A phenylalanine on a strand of the target, aspartate 1-decarboxylase from Bacteroidota, stood out at the site explored here, alongside tyrosines and a loop proline. All structures and binding effects below were computed rather than measured, and may be mistaken.

Target sequence: MLIQLLRTKIQQLVVSESSISYPGSIALPDELIEAAGLRLFELVHVNNATNGNRIITYVVRSKNEGLVTVNGAASKLFNKGDLIHVLAFGYFTEEDAVGFEPRIIYADAENRLIEAKTYAF

Starting minibinder, 65 residues: NDEYSREEKLEMFLELAKIYGVEGEEFQKRYNKLKNASDEDYEEVMLAFDEYVHEQIIAVQQAQQ

Structure prediction before any mutation:
Amino acid sequence: MLIQLLRTKIQQLVVSESSISYPGSIALPDELIEAAGLRLFELVHVNNATNGNRIITYVVRSKNEGLVTVNGAASKLFNKGDLIHVLAFGYFTEEDAVGFEPRIIYADAENRLIEAKTYAF
Amino acid sequence: NDEYSREEKLEMFLELAKIYGVEGEEFQKRYNKLKNASDEDYEEVMLAFDEYVHEQIIAVQQAQQ
């Protein structure tokens, strides 16, 4: 039996733009993708801390550092300046889950990497 | 231009389909509809195809194993 665990979370990004004319996705800076251990086209949950909206979409690379964009039809659920969290989950056997620690990525108000740490209780 | 071309967007959809194993007659029908869409119809067709692809990807993930 597989269980679903949080694999990584990018904490408190600021939406830079939203665009309906681009395929549904969330565009993240390379710095954050690399720090979070995300893959291009990986499915992530995007939780809007400003208004409570939530989507599932896939990751693409942003053109510029600090630029975080929510694209496609789901862009209607996000406004420039909204605070969001990006979460990725993995499926683990109980054996693989033992001792697993999610990676938490902290970013500043310009969406620049501050710190990446594993979550320990 | 800061946006991807229509051809680049089509390639993204094909890559997503490959990664997630989304395939079949309905996928191909909708893909061709987008590929052949007029500039006037493009946004509407793209949004519908985008929704379809997202639904298929999520369904594959939920049925995985």

The starting binder could not be placed reliably on the target. It served as the initial running best, the sequence on which each new design was built and against which it was judged.

The first design, p.Leu47Val/p.Ile57Glu, was disfavored by the calculation. Both swaps removed hydrophobic surface from the binder's third helix, but with no dependable pose before or after, contacts could not explain the loss.

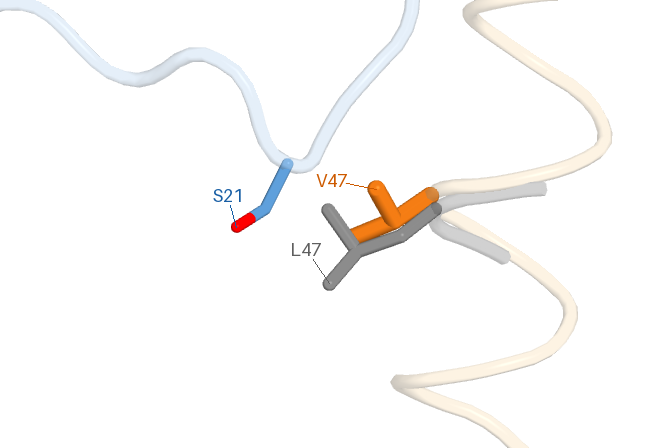
The p.Leu47Val swap near target Ser21, with the old binder laid onto the new pose (old side chain gray, new orange, target residues blue). Dashes in these pictures mark polar contacts in a single prediction; the text counts only contacts that most of the models share.

With p.Ile57Trp, predicted binding was weaker than for the running best. This put a bulky aromatic ring on helix 3, but the binder's placement stayed uncertain, and so did the cause.

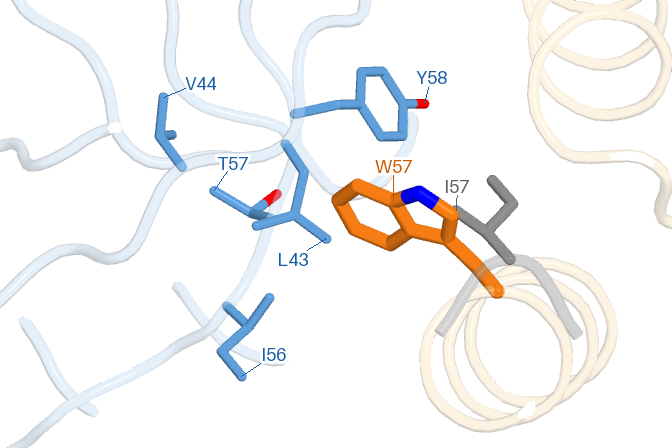
The p.Ile57Trp swap with target Leu43, Val44, Ile56, Thr57 and Tyr58.

The design p.Tyr20Met/p.Gln64Glu underperformed in silico. It took a ring and hydroxyl from helix 1 and added a negative charge to the tail, yielding no trustworthy pose in which to examine either change.

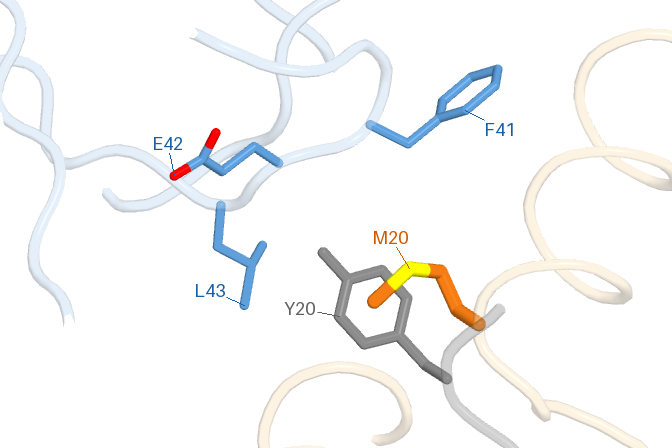
The p.Tyr20Met swap beside target Phe41, Glu42 and Leu43.

Next, p.His54Phe left predicted binding about the same. The new ring on helix 3 rested against target Ile56, a plausible hydrophobic pairing that brought no clear advantage.

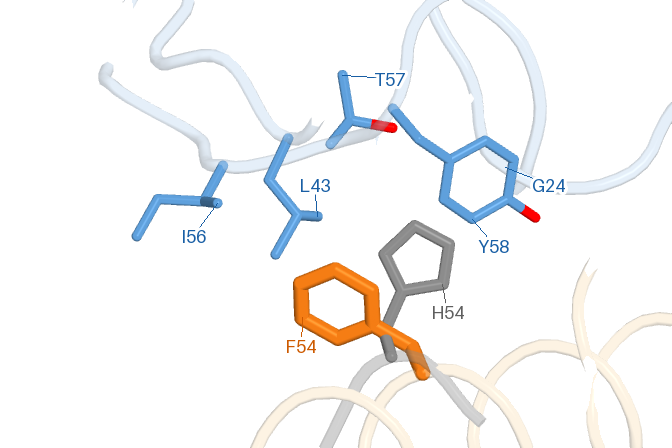
The p.His54Phe swap among target Gly24, Leu43, Ile56, Thr57 and Tyr58.

The swap p.Ile58Met made little difference to the calculation. A branched side chain on helix 3 became longer and more flexible, and the binding mode remained unresolved.

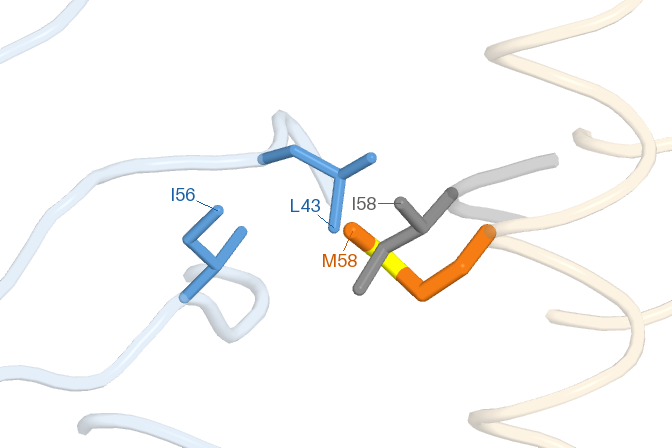
The p.Ile58Met swap near target Leu43 and Ile56.

For p.Phe13Trp/p.Glu43Arg/p.Leu47Ile, expected affinity was essentially unchanged. Binder Trp13, on helix 1, lay against target Pro23. On helix 3, Ile47 met target Ile20, while Arg43 only grazed target Ile20 and Ser21. Despite these contacts, the starting sequence remained the running best.

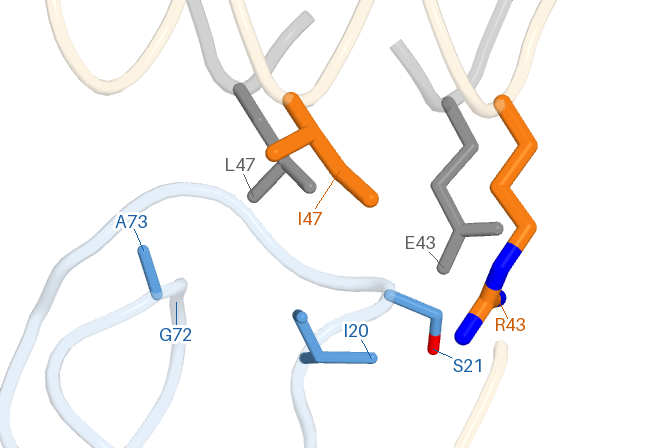
The p.Glu43Arg/p.Leu47Ile swaps with target Ile20, Ser21, Gly72 and Ala73.

The design p.Ile19Tyr/p.Gly24Asp/p.Gln61Ala was predicted to stabilize the complex and became the running best. Where no reliable pose had existed, Tyr19 on binder helix 1 now leaned on target Phe41. Binder Asp24, in a loop, had no lasting target contact, and Ala61 on helix 3 merely brushed target Leu43. The aromatic pairing was a plausible contributor, though none of these swaps was tested alone.

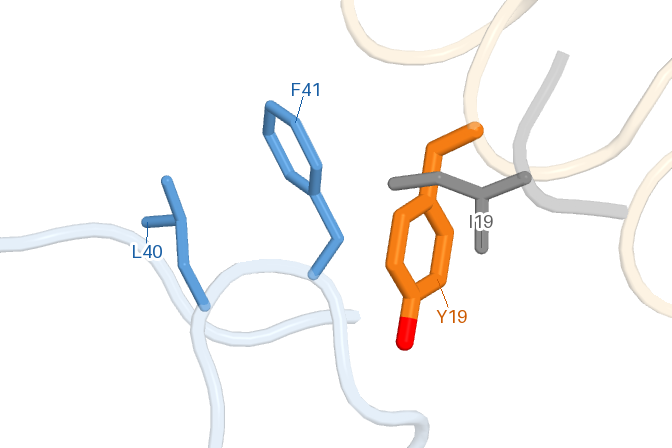
The p.Ile19Tyr swap beside target Leu40 and Phe41.

On this new background, p.His54Phe performed about as well in silico as the running best and was not kept. The histidine had hydrogen-bonded to the backbone of target Ile56, whereas phenylalanine sat against target Thr57 and Tyr58. The added packing may have roughly repaid the lost bond.

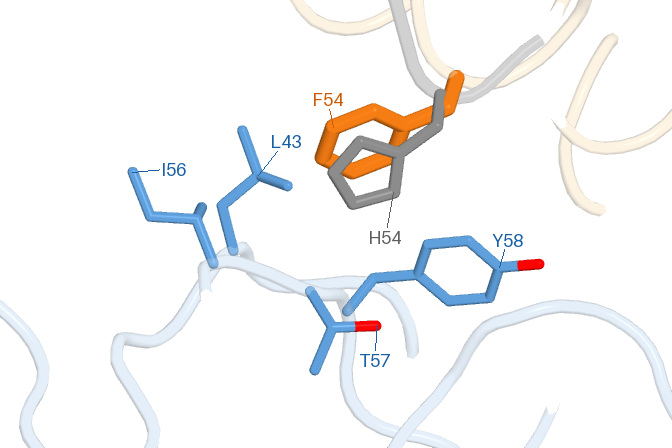
The p.His54Phe swap with target Leu43, Ile56, Thr57 and Tyr58.

The helix 1 swap p.Met12Phe was expected to enhance affinity and was carried forward. Methionine had touched target Tyr22, Pro23, Phe41 and Tyr58; phenylalanine exchanged Tyr58 for Val60 and kept the rest. A flat, rigid ring probably suited this ring-lined surface better than a flexible chain. Elsewhere, binder Tyr20 gained a hydrogen bond to the backbone of target Leu43 and contact with target Tyr58, while binder His54 moved its hydrogen bond from the target's Ile56 backbone to Tyr58.

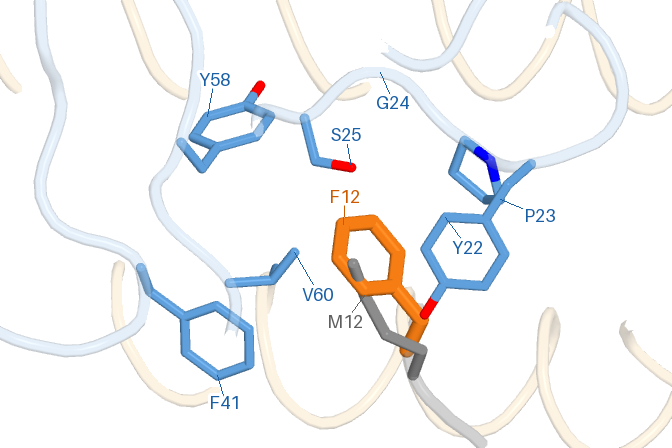
The p.Met12Phe swap among target Tyr22, Pro23, Phe41, Tyr58 and Val60.

The pair p.Ile57Val/p.Ile58Met was favored by the calculation, and both swaps entered the running best. The smaller Val57 preserved contact with target Leu43 and Tyr58. Binder Met58 kept target Leu43 and also reached Ile56, and binder Phe12 picked up target Tyr58. Methionine's reach may have helped, but alone it had been neutral in the starting binder, so the gain could not be assigned to either swap.

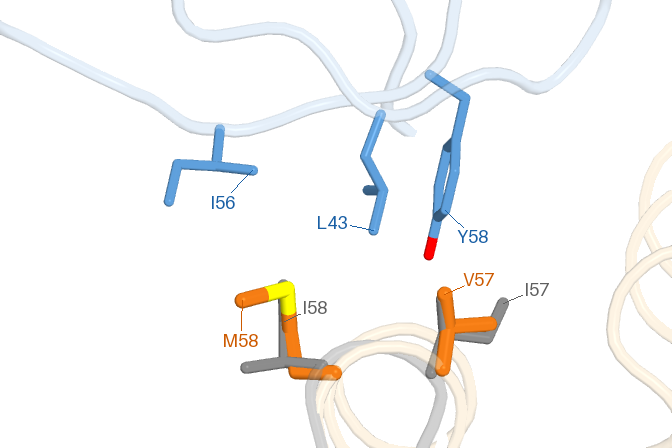
The p.Ile57Val/p.Ile58Met swaps with target Leu43, Ile56 and Tyr58.

The design p.Glu3Arg/p.Phe12Tyr/p.Glu15Gln was predicted to destabilize the complex. Binder Glu3 had formed a salt bridge with target Lys63 while lying near the like-charged target Glu17. Arg3 instead paired with Glu17, touched target Leu67 and hydrogen-bonded to the Lys63 backbone. Binder Gln15 retained the contact with target Phe41. Binder Tyr12 gained a hydrogen bond to the target's Gly24 backbone but lost Ser25 and Tyr58. Fitting in the hydroxyl may have cost packing, although the accompanying swaps left this uncertain.

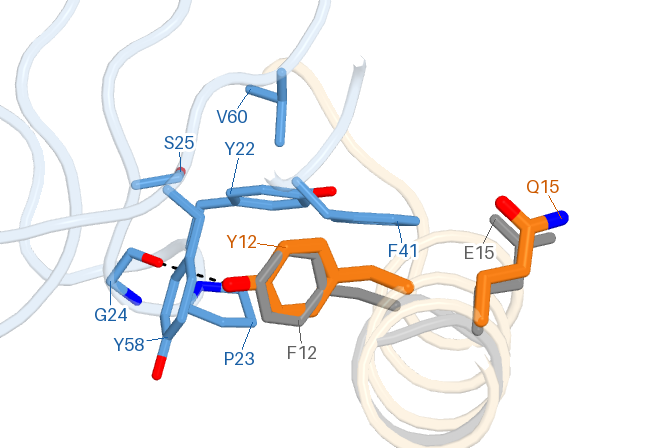
The p.Phe12Tyr/p.Glu15Gln swaps with target Tyr22 through Ser25, Phe41, Tyr58 and Val60.

After p.Asp2Glu/p.Phe13Ile, predicted binding was far weaker, and the binder could no longer be placed with confidence. Its Asp2 had touched target Ser21, and its Phe13 had lain against target Pro23. Aromatic faces pack well on proline, so losing the ring was a reasonable suspect, but the longer acid could also have mattered.

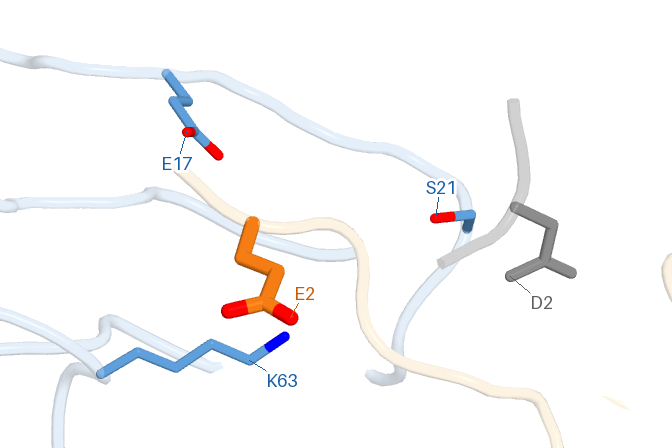
The p.Asp2Glu swap near target Glu17, Ser21 and Lys63, with the variant laid onto the earlier design's pose.

On its own, p.Phe12Ile was expected to reduce affinity sharply. Phenylalanine had spanned target Tyr22, Pro23, Ser25, Phe41, Tyr58 and Val60; isoleucine reached only Pro23. Binder Tyr20 and His54 also lost their interactions with target Tyr58, and binder Met46 lost target Pro23. Hydrophobicity alone was apparently insufficient: a short, beta-branched side chain seemed unable to cover the surface that phenylalanine or methionine had reached.

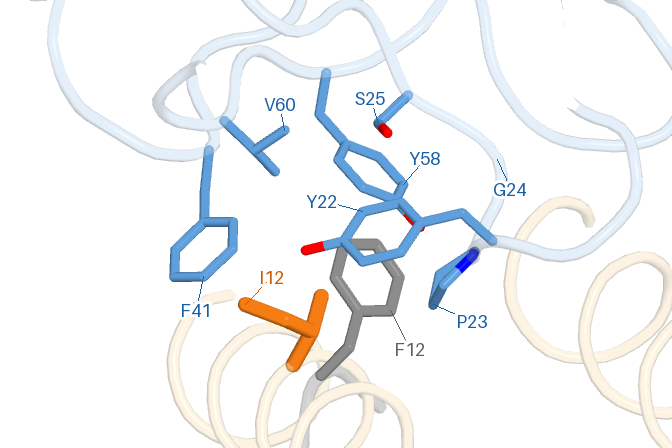
The p.Phe12Ile swap among target Tyr22, Pro23, Ser25, Phe41, Tyr58 and Val60.

The swap p.Ala48Glu was neutral in the calculation and was not retained. Neither residue at this helix 3 position engaged the target consistently, which probably explained why the added charge was tolerated.

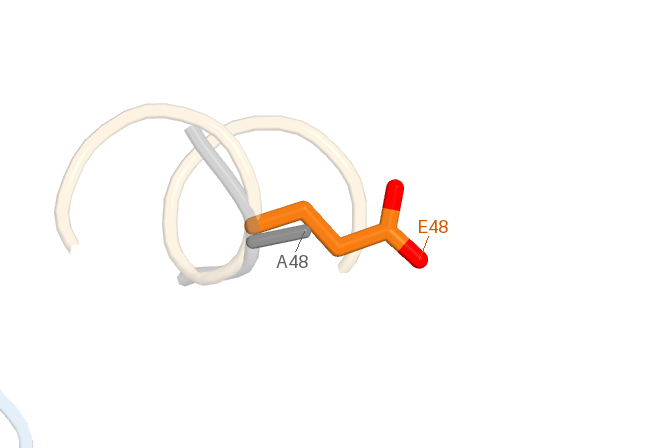
The p.Ala48Glu swap, with no target residue close enough to be drawn.

The design p.Phe12Asn/p.Glu15Val/p.Leu16Met underperformed in silico by a wide margin. Like their predecessors, binder Val15 touched target Phe41, and Met16 touched target Phe41 and Tyr58. The small, polar Asn12, however, kept only target Pro23. Binder Tyr4 lost target Tyr22, and binder Lys9 lost its hydrogen bond to the target's Ser21 backbone.

Other shifts did not compensate: binder Tyr42 bonded to that backbone, binder Glu43 formed a salt bridge with target Lys76, binder Met46 met target Ile20, and binder Glu3 escaped repulsion from target Glu17. The result fitted the cost of shortening residue 12, without isolating it.

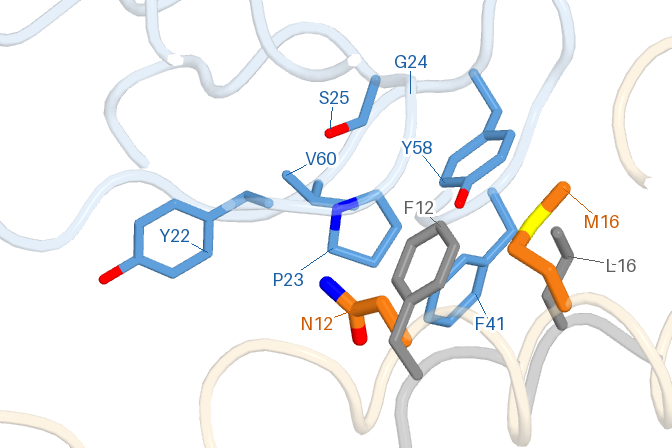
The p.Phe12Asn/p.Leu16Met swaps with target Tyr22, Pro23, Phe41, Tyr58 and Val60.

With p.Glu43Leu, predicted binding was stronger, and the swap was kept. The glutamate on binder helix 3 had only skimmed target Ile20, whereas leucine settled against it. That nonpolar loop residue probably preferred a nonpolar partner, consistent with the glancing contact arginine had made from the same position earlier.

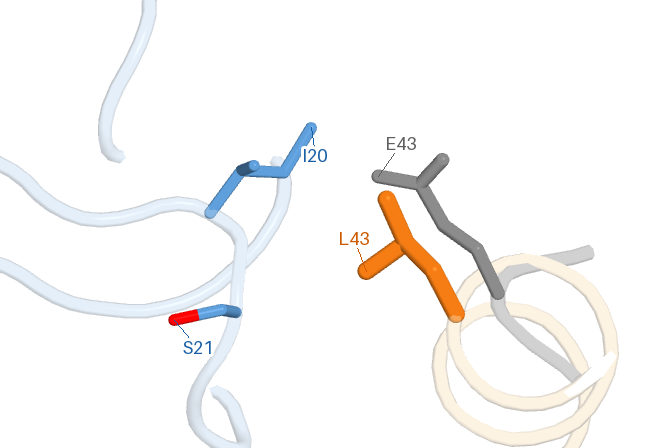
The p.Glu43Leu swap beside target Ile20 and Ser21.

The best design overall thus carried p.Met12Phe/p.Ile19Tyr/p.Gly24Asp/p.Glu43Leu/p.Ile57Val/p.Ile58Met/p.Gln61Ala. It far outperformed the starting binder in silico and had a confidently modelled interface.

Final sequence: NDEYSREEKLEFFLELAKYYGVEDEEFQKRYNKLKNASDEDYLEVMLAFDEYVHEQVMAVAQAQQ

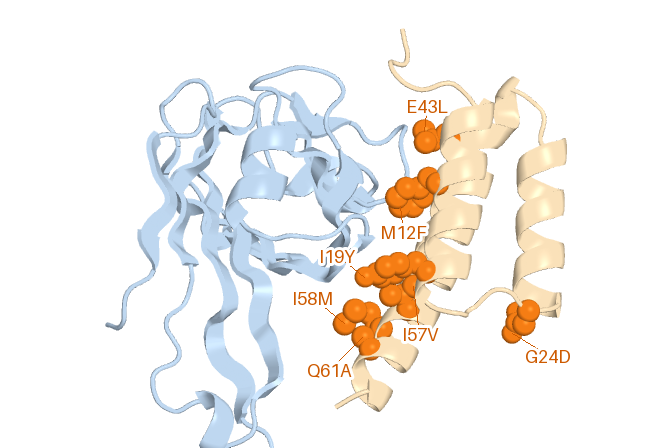
The whole final complex, with the target pale blue, the binder pale orange and side chains that differ from the start as orange spheres.

Against this target, the predictions favored broad aromatic and aliphatic packing from helices 1 and 3. The clearest preference was for phenylalanine at binder position 12, bridging the target's Tyr22–Pro23 loop and its strand residues Phe41, Tyr58 and Val60. Around it, the favored binder placed aromatic Phe13 on target Pro23, Leu16 and Tyr19 on target Phe41, and Tyr20 on target Leu43 and Tyr58.

On helix 3, the favored side chains were largely nonpolar: leucines at 43 and 47 against target Ile20, and Val57 and Met58 against target Leu43. Modelled hydrogen bonds supplemented this packing, from binder Lys9, Tyr20 and Asp50 to the target backbone at Ser21, Phe41 and Gly24, respectively, and from binder His54 to target Tyr58.

The predictions argued most clearly against a short side chain at binder position 12. Tyrosine there and isoleucine at 13 were disfavored only in combination with other swaps, and designs with tryptophan or glutamate at 57 fell behind before any reliable pose existed. New salt bridges and hydrogen bonds did not rescue predicted binding in designs that gave up the Phe12 packing.